The starting design was an antibody Fv against the sulfurtransferase TusB. Every structure and binding outcome described here was computed, and nothing was measured.

Target sequence: MMNKSLYLLQSSFSATPAALEKLAQVYGPEDSVVLMGESVLQFQQPFLQRLDRIYVLDTDAEILAGQTSEHMQIISYAEFADLCLNYSRCIRLN

Starting design: VH: QVQLVQSGAEVKKPGASVKVSCKASGYTITDYAINWMRQAPGQGLEWMGWIYLQIGRTTYADKFQGRVTFTLDTSISTAYMELSRLRSDDTAVYYCARGNPLAGALQYWGQGTLVTVSS VL: DVVMTQSPLSLPVTLGQPASISCRSSQSLLELNGYNYLHWYLQKPGQSPQLLIYLASNRASGVPDRFSGSGSGTDFTLKISRVEAEDVGVYYCMQEINSRSTFGQGTKLEIK

Predicted structure:
């Protein structure tokens, strides 16, 4: 069983690029990322667009005003809790 | 300093395959996407796709899907592009280039590899 | 695919005069974060392409300030305030949305 991490990205809009640089250094092939808060406004950054799937909480997706991508999956808090159980660890990035 | 050094020119017959290498130095090759482009003589640049081993993804432009394969050998810091079932219109200079995860702009380019396909 | 259209395709310029190159995309390149994912490259004769401008308006390291980029959405412009002999070559715009890229056809700049 491969180790896999769920990264939780919740930074201000202006701090999100730096958090993405850190994420790009540690992200592995079996990992996933959840965008939270203002970080969701950066979902179109090339690094995130290259992933096969990104997760966004439904409460945070409201600030996107309907803008999405095919690889974005909007999830509830209940789905987020289930998602966390499928990973070896959940790591908060800021 | 970041450098991308490509293999030498190749001459191939139609129907053959070619494998162009791109050796990276000055950074860890898995940490950034490696893009491949080509340029037919007297023509413009054409994007072929990228490989990004750190995230486990490879993407090919639709035109090349099914004929091109990107691989990496991390032990020698080298990326490869293999194009199969070559045709005369695959004659081009092939480039590798590396961008940056956030902007995606291609800052570092290899010197190019001429592949000539003729009967 | 996003289509990138450059004009003019050929640009003869008198040394020391300004030059302007247009690039139009078939889709908006402006993303929600406020950036336009449009880059400019110069390929000098016999050389690999080199990055000039990234994200529509930012000069790459080592690029002289006589180069500037502007525009948003679907219409972009590269300007050279005063053309020098070393500026000869083919200029390409490139878009990068949805993790895929497309180049414009190129604009060949020559000194007349």
């Amino acid at each position: 069983m491969m180790n896999k991490s769920l990264y939780l990205l919740q930074s201000s809009f202006s701090a999100t690029p730096a958090a993405l640089e850190k994420l790009a250094q540690v992200y592995g092939p079996e990992d996933s990322v959840v965008l939270m808060g203002e970080s969701v406004l950066q979902f179109q950054q090339p690094f995130l667009q290259r992933l096969d799937r990104i997760y966004v909480l439904d409460t945070d997706a409201e600030i996107l005003a309907g803008q999405t991508s095919e690889h974005m999956q909007i999830i509830s808090y209940a789905e987020f809790a289930d998602l966390c159980l499928n990973y070896s660890r959940c790591i908060r990035l800021n | 300093q970041v450098q991308l050094v490509q293999s030498g020119a190749e001459v191939k017959k139609p129907g053959a395959s070619v494998k162009v290498s791109c050796k990276a130095s000055g950074y860890t090759i898995t940490d950034y996407a490696i893009n491949w482009m080509r340029q037919a003589p007297g023509q413009g640049l054409e994007w072929m796709g990228w490989i990004y081993l750190q995230i486990g993804r490879t993407t090919y432009a639709d035109k090349f899907q099914g004929r091109v394969t990107f691989t990496l050998d991390t032990s020698i810091s080298t990326a490869y592009m293999e194009l199969s079932r070559l045709r005369s219109d695959d004659t081009a200079v092939y480039y590798c280039a590396r961008g940056n995860p956030l902007a995606g702009a291609l800052q570092y380019w290899g010197q190019g590899t001429l592949v000539t396909v003729s009967s | 695919d996003v289509v990138m259209t450059q004009s003019p395709l050929s640009l003869p310029v008198t040394l020391g005069q300004p030059a302007s190159i247009s690039c139009r995309s078939s889709q908006s390149l402006l993303e929600l974060n406020g950036y336009n994912y449009l880059h400019w490259y110069l390929q000098k004769p016999g050389q690999s392409p080199q990055l000039l401008i990234y994200l529509a308006s930012n000069r790459a390291s080592g690029v002289p300030d006589r180069f500037s980029g502007s525009g948003s959405g679907t219409d972009f412009t590269l300007k050279i305030s005063r053309v020098e002999a070393e500026d000869v070559g083919v200029y390409y715009c490139m878009q990068e949305i949805n993790s895929r890229s497309t180049f414009g056809q190129g604009t060949k700049l020559e000194i007349k």

Numbering runs sequentially along each chain, not by an antibody scheme, and antibody residues are marked heavy or light.

The Fv sat across a patch of helices and loops. Heavy W50, Y52 and I55 gathered around target R50, which formed a salt bridge with light E96. Heavy Q54, R57 and P101 made hydrogen bonds to the target's backbone, while the light chain's CDR-L1 loop reached target F13, Q42, Q44 and P46. Each round was built on the working design, the best so far, and compared with it.

## Round 1: heavy Q54

Heavy Q54→Y replaced a CDR-H2 glutamine that hydrogen-bonded to the backbone of target A24 and Q25. Predicted binding was far weaker, and the swap was dropped. No reliable pose emerged, but a rigid ring probably could not reproduce the bonds of a slim, flexible amide.

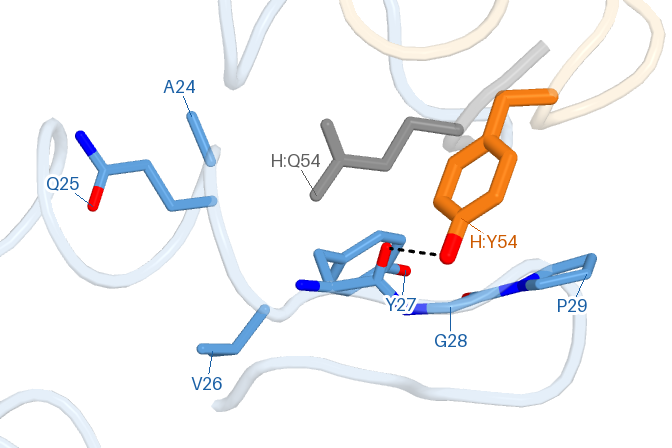
Heavy Q54→Y near target A24 and Q25, with the old side chain gray, the new one orange and target residues blue. These views use one predicted model apiece and draw its polar contacts as dashes; only those that persist from model to model count as bonds in the text.

## Round 2: light Y37

Light Y37→F removed the hydroxyl from a CDR-L1 ring resting against target P46. This was predicted to impair binding severely, so tyrosine stayed. The variant could not be placed with confidence, and the original contact does not explain the loss, since phenylalanine can also lie against proline.

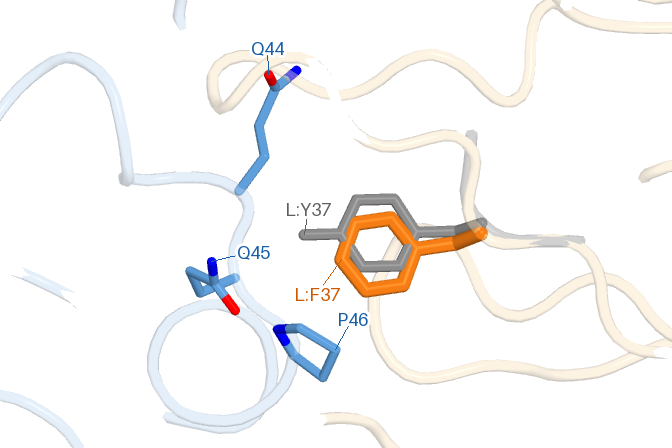
Light Y37→F beside target Q44, Q45 and P46.

## Round 3: light E96 and S99

Light E96→M and light S99→Q came together in CDR-L3. The glutamate had touched target P46 and paired with R50, while the serine lay against target Q49 and R50. Predicted binding became much weaker, and neither swap was kept. The pose was uncertain. Losing the salt bridge is a plausible cause, though the larger glutamine may also have crowded the site.

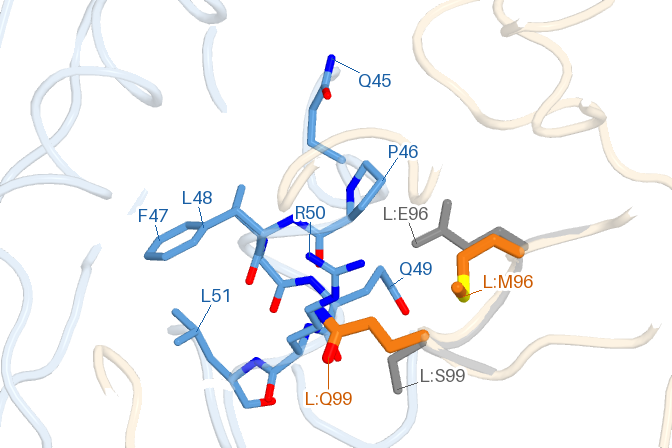
Light E96→M and S99→Q near target P46, Q49 and R50.

## Round 4: light E31

In CDR-L1, light E31→Q turned an acid that touched and hydrogen-bonded to target Q44 into an amide. Predicted binding was stronger, and this became the working design. The glutamine made the same contacts, so they alone do not explain the gain. Perhaps a neutral amide, able to both donate and accept hydrogen bonds, cost less to pull out of water.

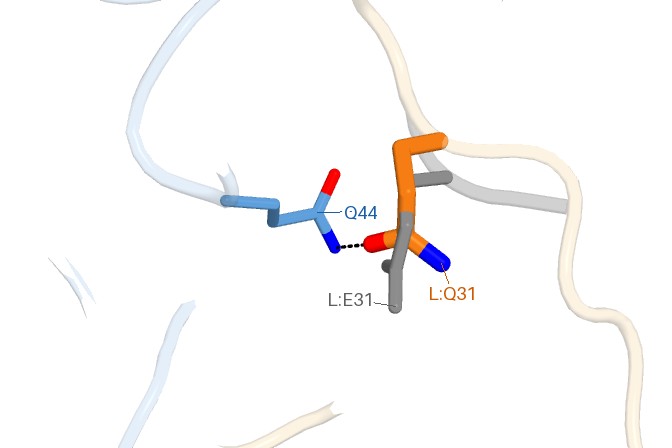
Light E31→Q beside target Q44.

## Round 5: light Q31 and N33

Light Q31→E restored the acid beside target Q44, and light N33→F replaced an asparagine that touched target F13 and hydrogen-bonded to Q42. The pair was predicted to impair binding greatly and was discarded. No dependable pose was found. The first swap undid the previous gain, and the second may have added to the cost by putting a bulky ring where a polar bond had been.

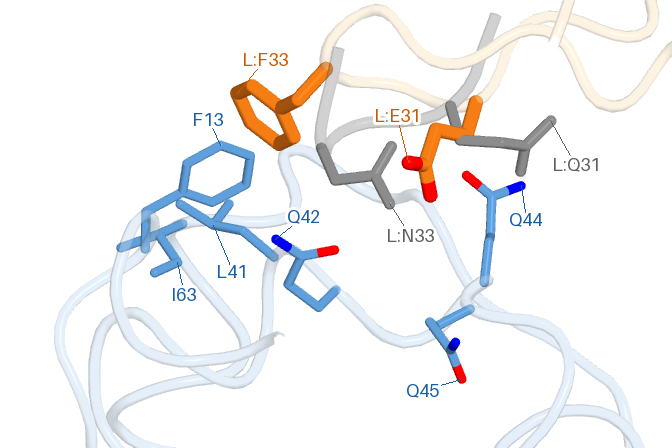
Light Q31→E and N33→F near target F13, Q42 and Q44.

## Round 6: heavy Y52 and R57

Heavy Y52→E replaced a ring lying against target F47 and R50. Alongside it, heavy R57→G removed a side chain that touched target D52 and bonded to the backbone of R50 and L51. Predicted binding was far weaker, so both originals stayed. With no trustworthy pose, the likely explanation is lost aromatic packing, lost backbone bonds or both.

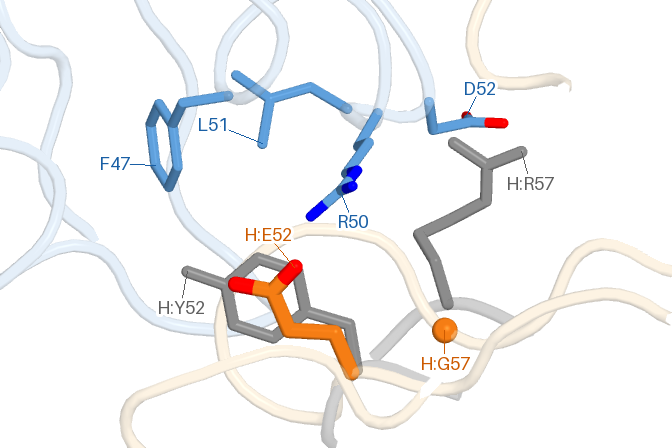
Heavy Y52→E and R57→G near target F47, R50, L51 and D52.

## Round 7: heavy G99

Heavy G99→D added an acid at a CDR-H3 position with no consistent target contact. Predicted binding was essentially unchanged, and the working design kept its glycine. The aspartate formed a salt bridge with target R50, and other contacts appeared nearby, but heavy Q54 lost its bonds to target A24 and Q25, and heavy I55 left target F47. Gains and losses may have cancelled.

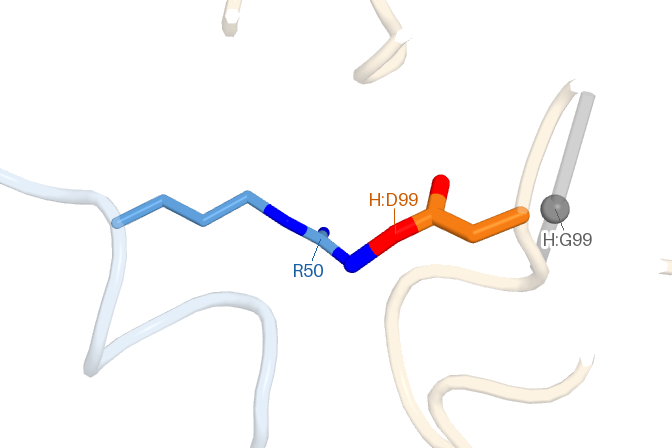
Heavy G99→D beside target R50.

## Round 8: heavy Q54 and light Q31

Heavy Q54→F and light Q31→K replaced two amides. In the working design, the first bonded to the backbone of target A24, Q25 and Y27, and the second to target Q44. The result was much weaker predicted binding, and both swaps were dropped. The pose was unresolved. Phenylalanine's ring cannot make those backbone bonds, which fits round 1, but the lysine may share the blame.

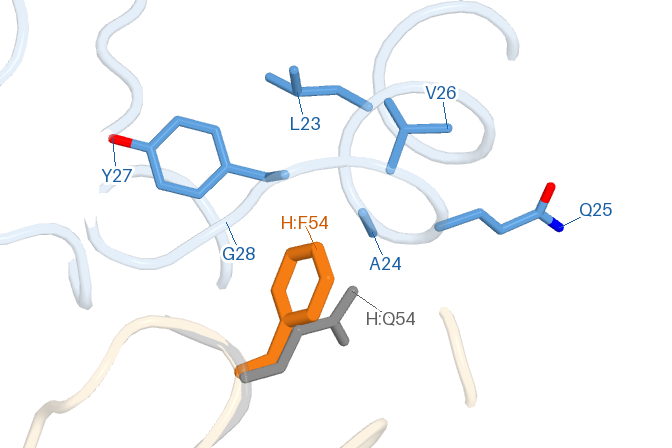
Heavy Q54→F near target A24, Q25 and Y27.

## Round 9: heavy G56 and R57

Heavy G56→D changed a glycine that grazed target P29, and heavy R57→S shortened the arginine that reached target R50, L51 and D52. Together they were predicted to impair binding, and neither was kept. The complex could not be modelled confidently. Serine was probably too short for the arginine's backbone bonds, and the loop may also have needed glycine's flexibility.

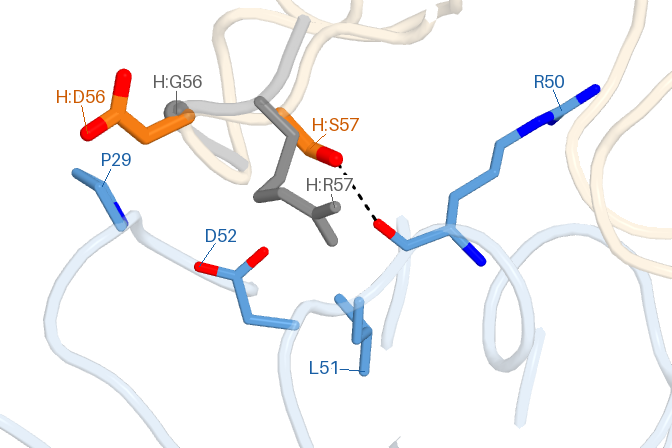
Heavy G56→D and R57→S near target P29, R50, L51 and D52.

## Round 10: light Q31

Light Q31→N shortened the amide bonded to target Q44 by one carbon. Predicted binding held about level, and glutamine stayed. Asparagine still touched target Q44 but lost the hydrogen bond. Heavy L102 gained a backbone bond to target Q45, which may have offset both this and some lost CDR-H3 packing.

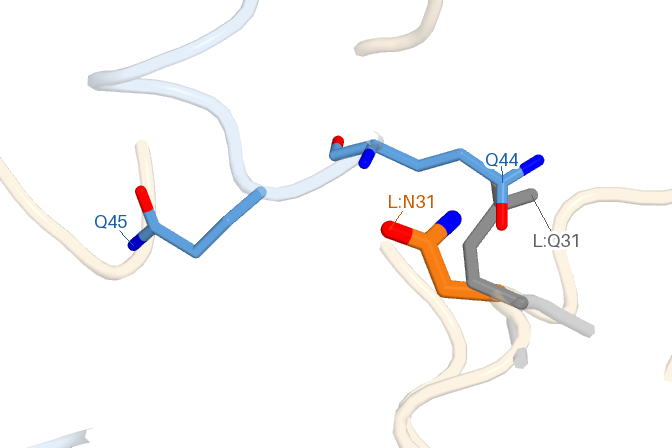
Light Q31→N beside target Q44 and Q45.

## Round 11: heavy R57 and light N98

Heavy R57→Y replaced the arginine bonded to the backbone of target R50 and L51, while light N98→S changed a residue that only brushed target Q49. Predicted binding was far weaker, and the pair was set aside. No pose was convincing. The arginine's larger role makes its loss the likelier cause, although it was never swapped alone.

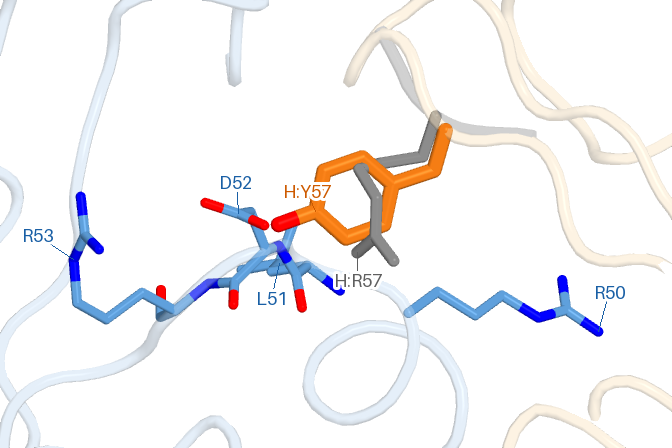
Heavy R57→Y near target R50, L51 and D52.

## Round 12: heavy G99 and light N98

Heavy G99→D returned, now with light N98→K. The glycine had no lasting target contact, and the asparagine skimmed target Q49. The combination was predicted to improve binding, and both swaps entered the working design. The aspartate again paired with target R50, this time without the losses seen in round 7, while the lysine barely reached target Q49. Since the aspartate alone had made little difference, the lysine apparently mattered, though its contacts do not show how.

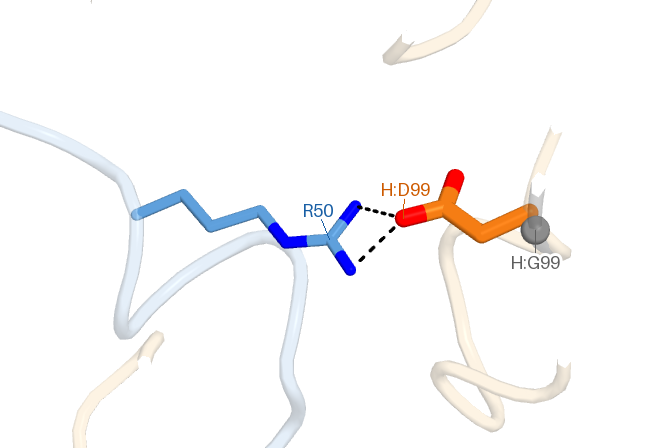
Heavy G99→D next to target R50.

## Round 13: heavy D99 and light N33

Heavy D99→G removed the acid paired with target R50, and light N33→D put a charge on the residue touching target F13 and bonded to Q42. Predicted binding was weaker, so the working design stood. The salt bridge from CDR-H3 vanished, and light D33 merely rested against target Q42, without the hydrogen bond or the F13 contact. Either swap could account for the decline.

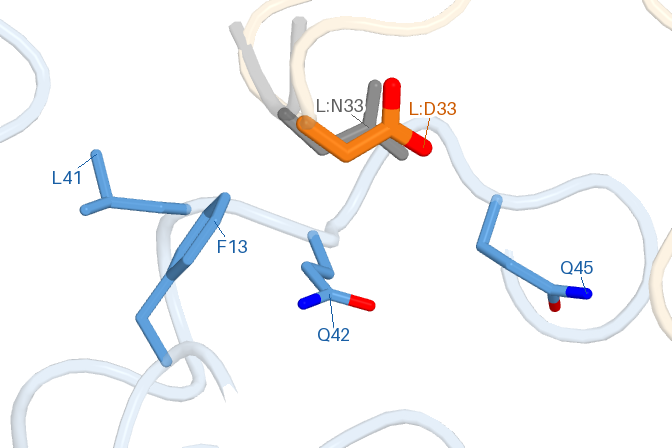
Light N33→D near target F13 and Q42.

## Round 14: heavy A103

Heavy A103→T enlarged a CDR-H3 residue in glancing contact with target P46. Predicted binding came out stronger, and the swap was carried forward. Threonine lightly touched both target Q45 and P46. It may have filled a little space, but such faint contacts explain the gain poorly.

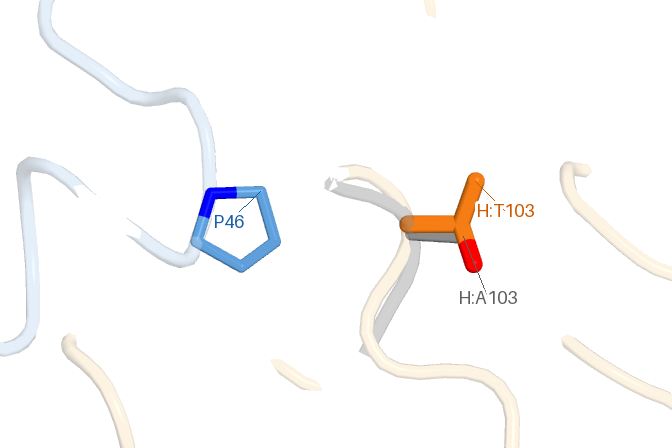
Heavy A103→T beside target P46.

## Round 15: heavy W50

Heavy W50→Y put a smaller aromatic in place of the tryptophan lying against target R50. The swap was predicted to impair binding and was not kept. Tyrosine still touched that arginine, and light E96 gained contact with target P46, but heavy R57 lost its hold on target L51 and D52. The broader tryptophan may have helped position its CDR-H2 neighbor.

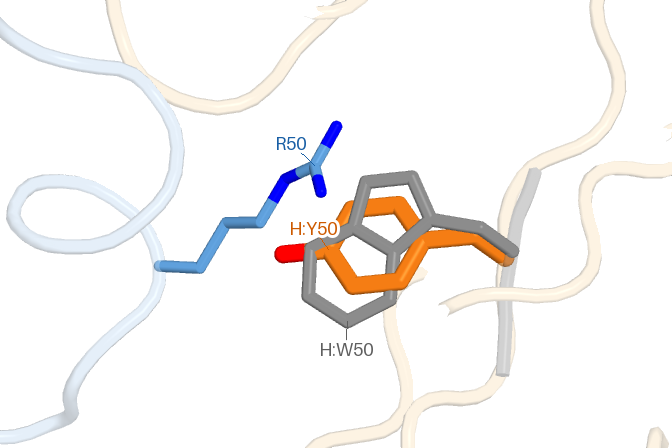
Heavy W50→Y beside target R50.

## What TusB wants from a binder

The best design was the one from round 14, carrying heavy G99→D and A103→T with light E31→Q and N98→K. Its predicted binding was far stronger than the starting design's, with moderate confidence in the modelled interface.

Final design: VH: QVQLVQSGAEVKKPGASVKVSCKASGYTITDYAINWMRQAPGQGLEWMGWIYLQIGRTTYADKFQGRVTFTLDTSISTAYMELSRLRSDDTAVYYCARDNPLTGALQYWGQGTLVTVSS VL: DVVMTQSPLSLPVTLGQPASISCRSSQSLLQLNGYNYLHWYLQKPGQSPQLLIYLASNRASGVPDRFSGSGSGTDFTLKISRVEAEDVGVYYCMQEIKSRSTFGQGTKLEIK

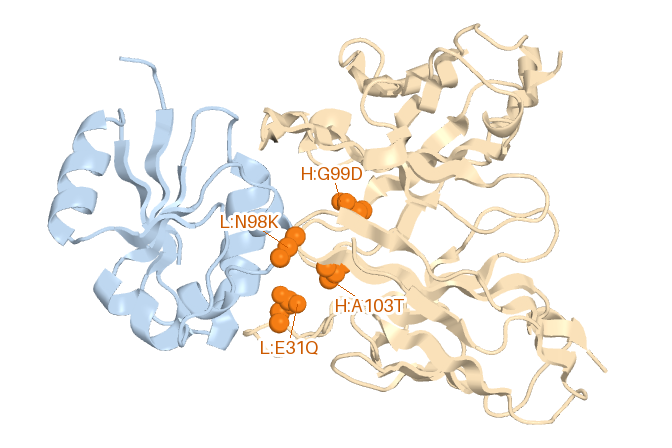
The final complex, with the target pale blue, the binder pale orange and side chains that differ from the start as orange spheres.

The predictions favor surrounding target R50 with aromatic and acidic side chains: tryptophan at heavy 50, tyrosine at heavy 52, and acids at light 96 and heavy 99. The last of these helped only in company with lysine at light 98. They also favor long hydrogen-bond donors that reach the target's backbone, namely glutamine at heavy 54 and arginine at heavy 57. Heavy I55, P101 and L102 and light L32 supplied nonpolar packing but were never varied.

Along target Q42 to P46, the predicted preference is for neutral polar groups: an amide at light 31, asparagine at light 33, tyrosine at light 37 and threonine at heavy 103.

Single swaps argue against tyrosine at heavy 50 or 54, phenylalanine at light 37 and glutamate at light 31. With less certainty, because those swaps came in pairs, the predictions also discourage giving up heavy Y52, heavy R57, light N33 or light E96.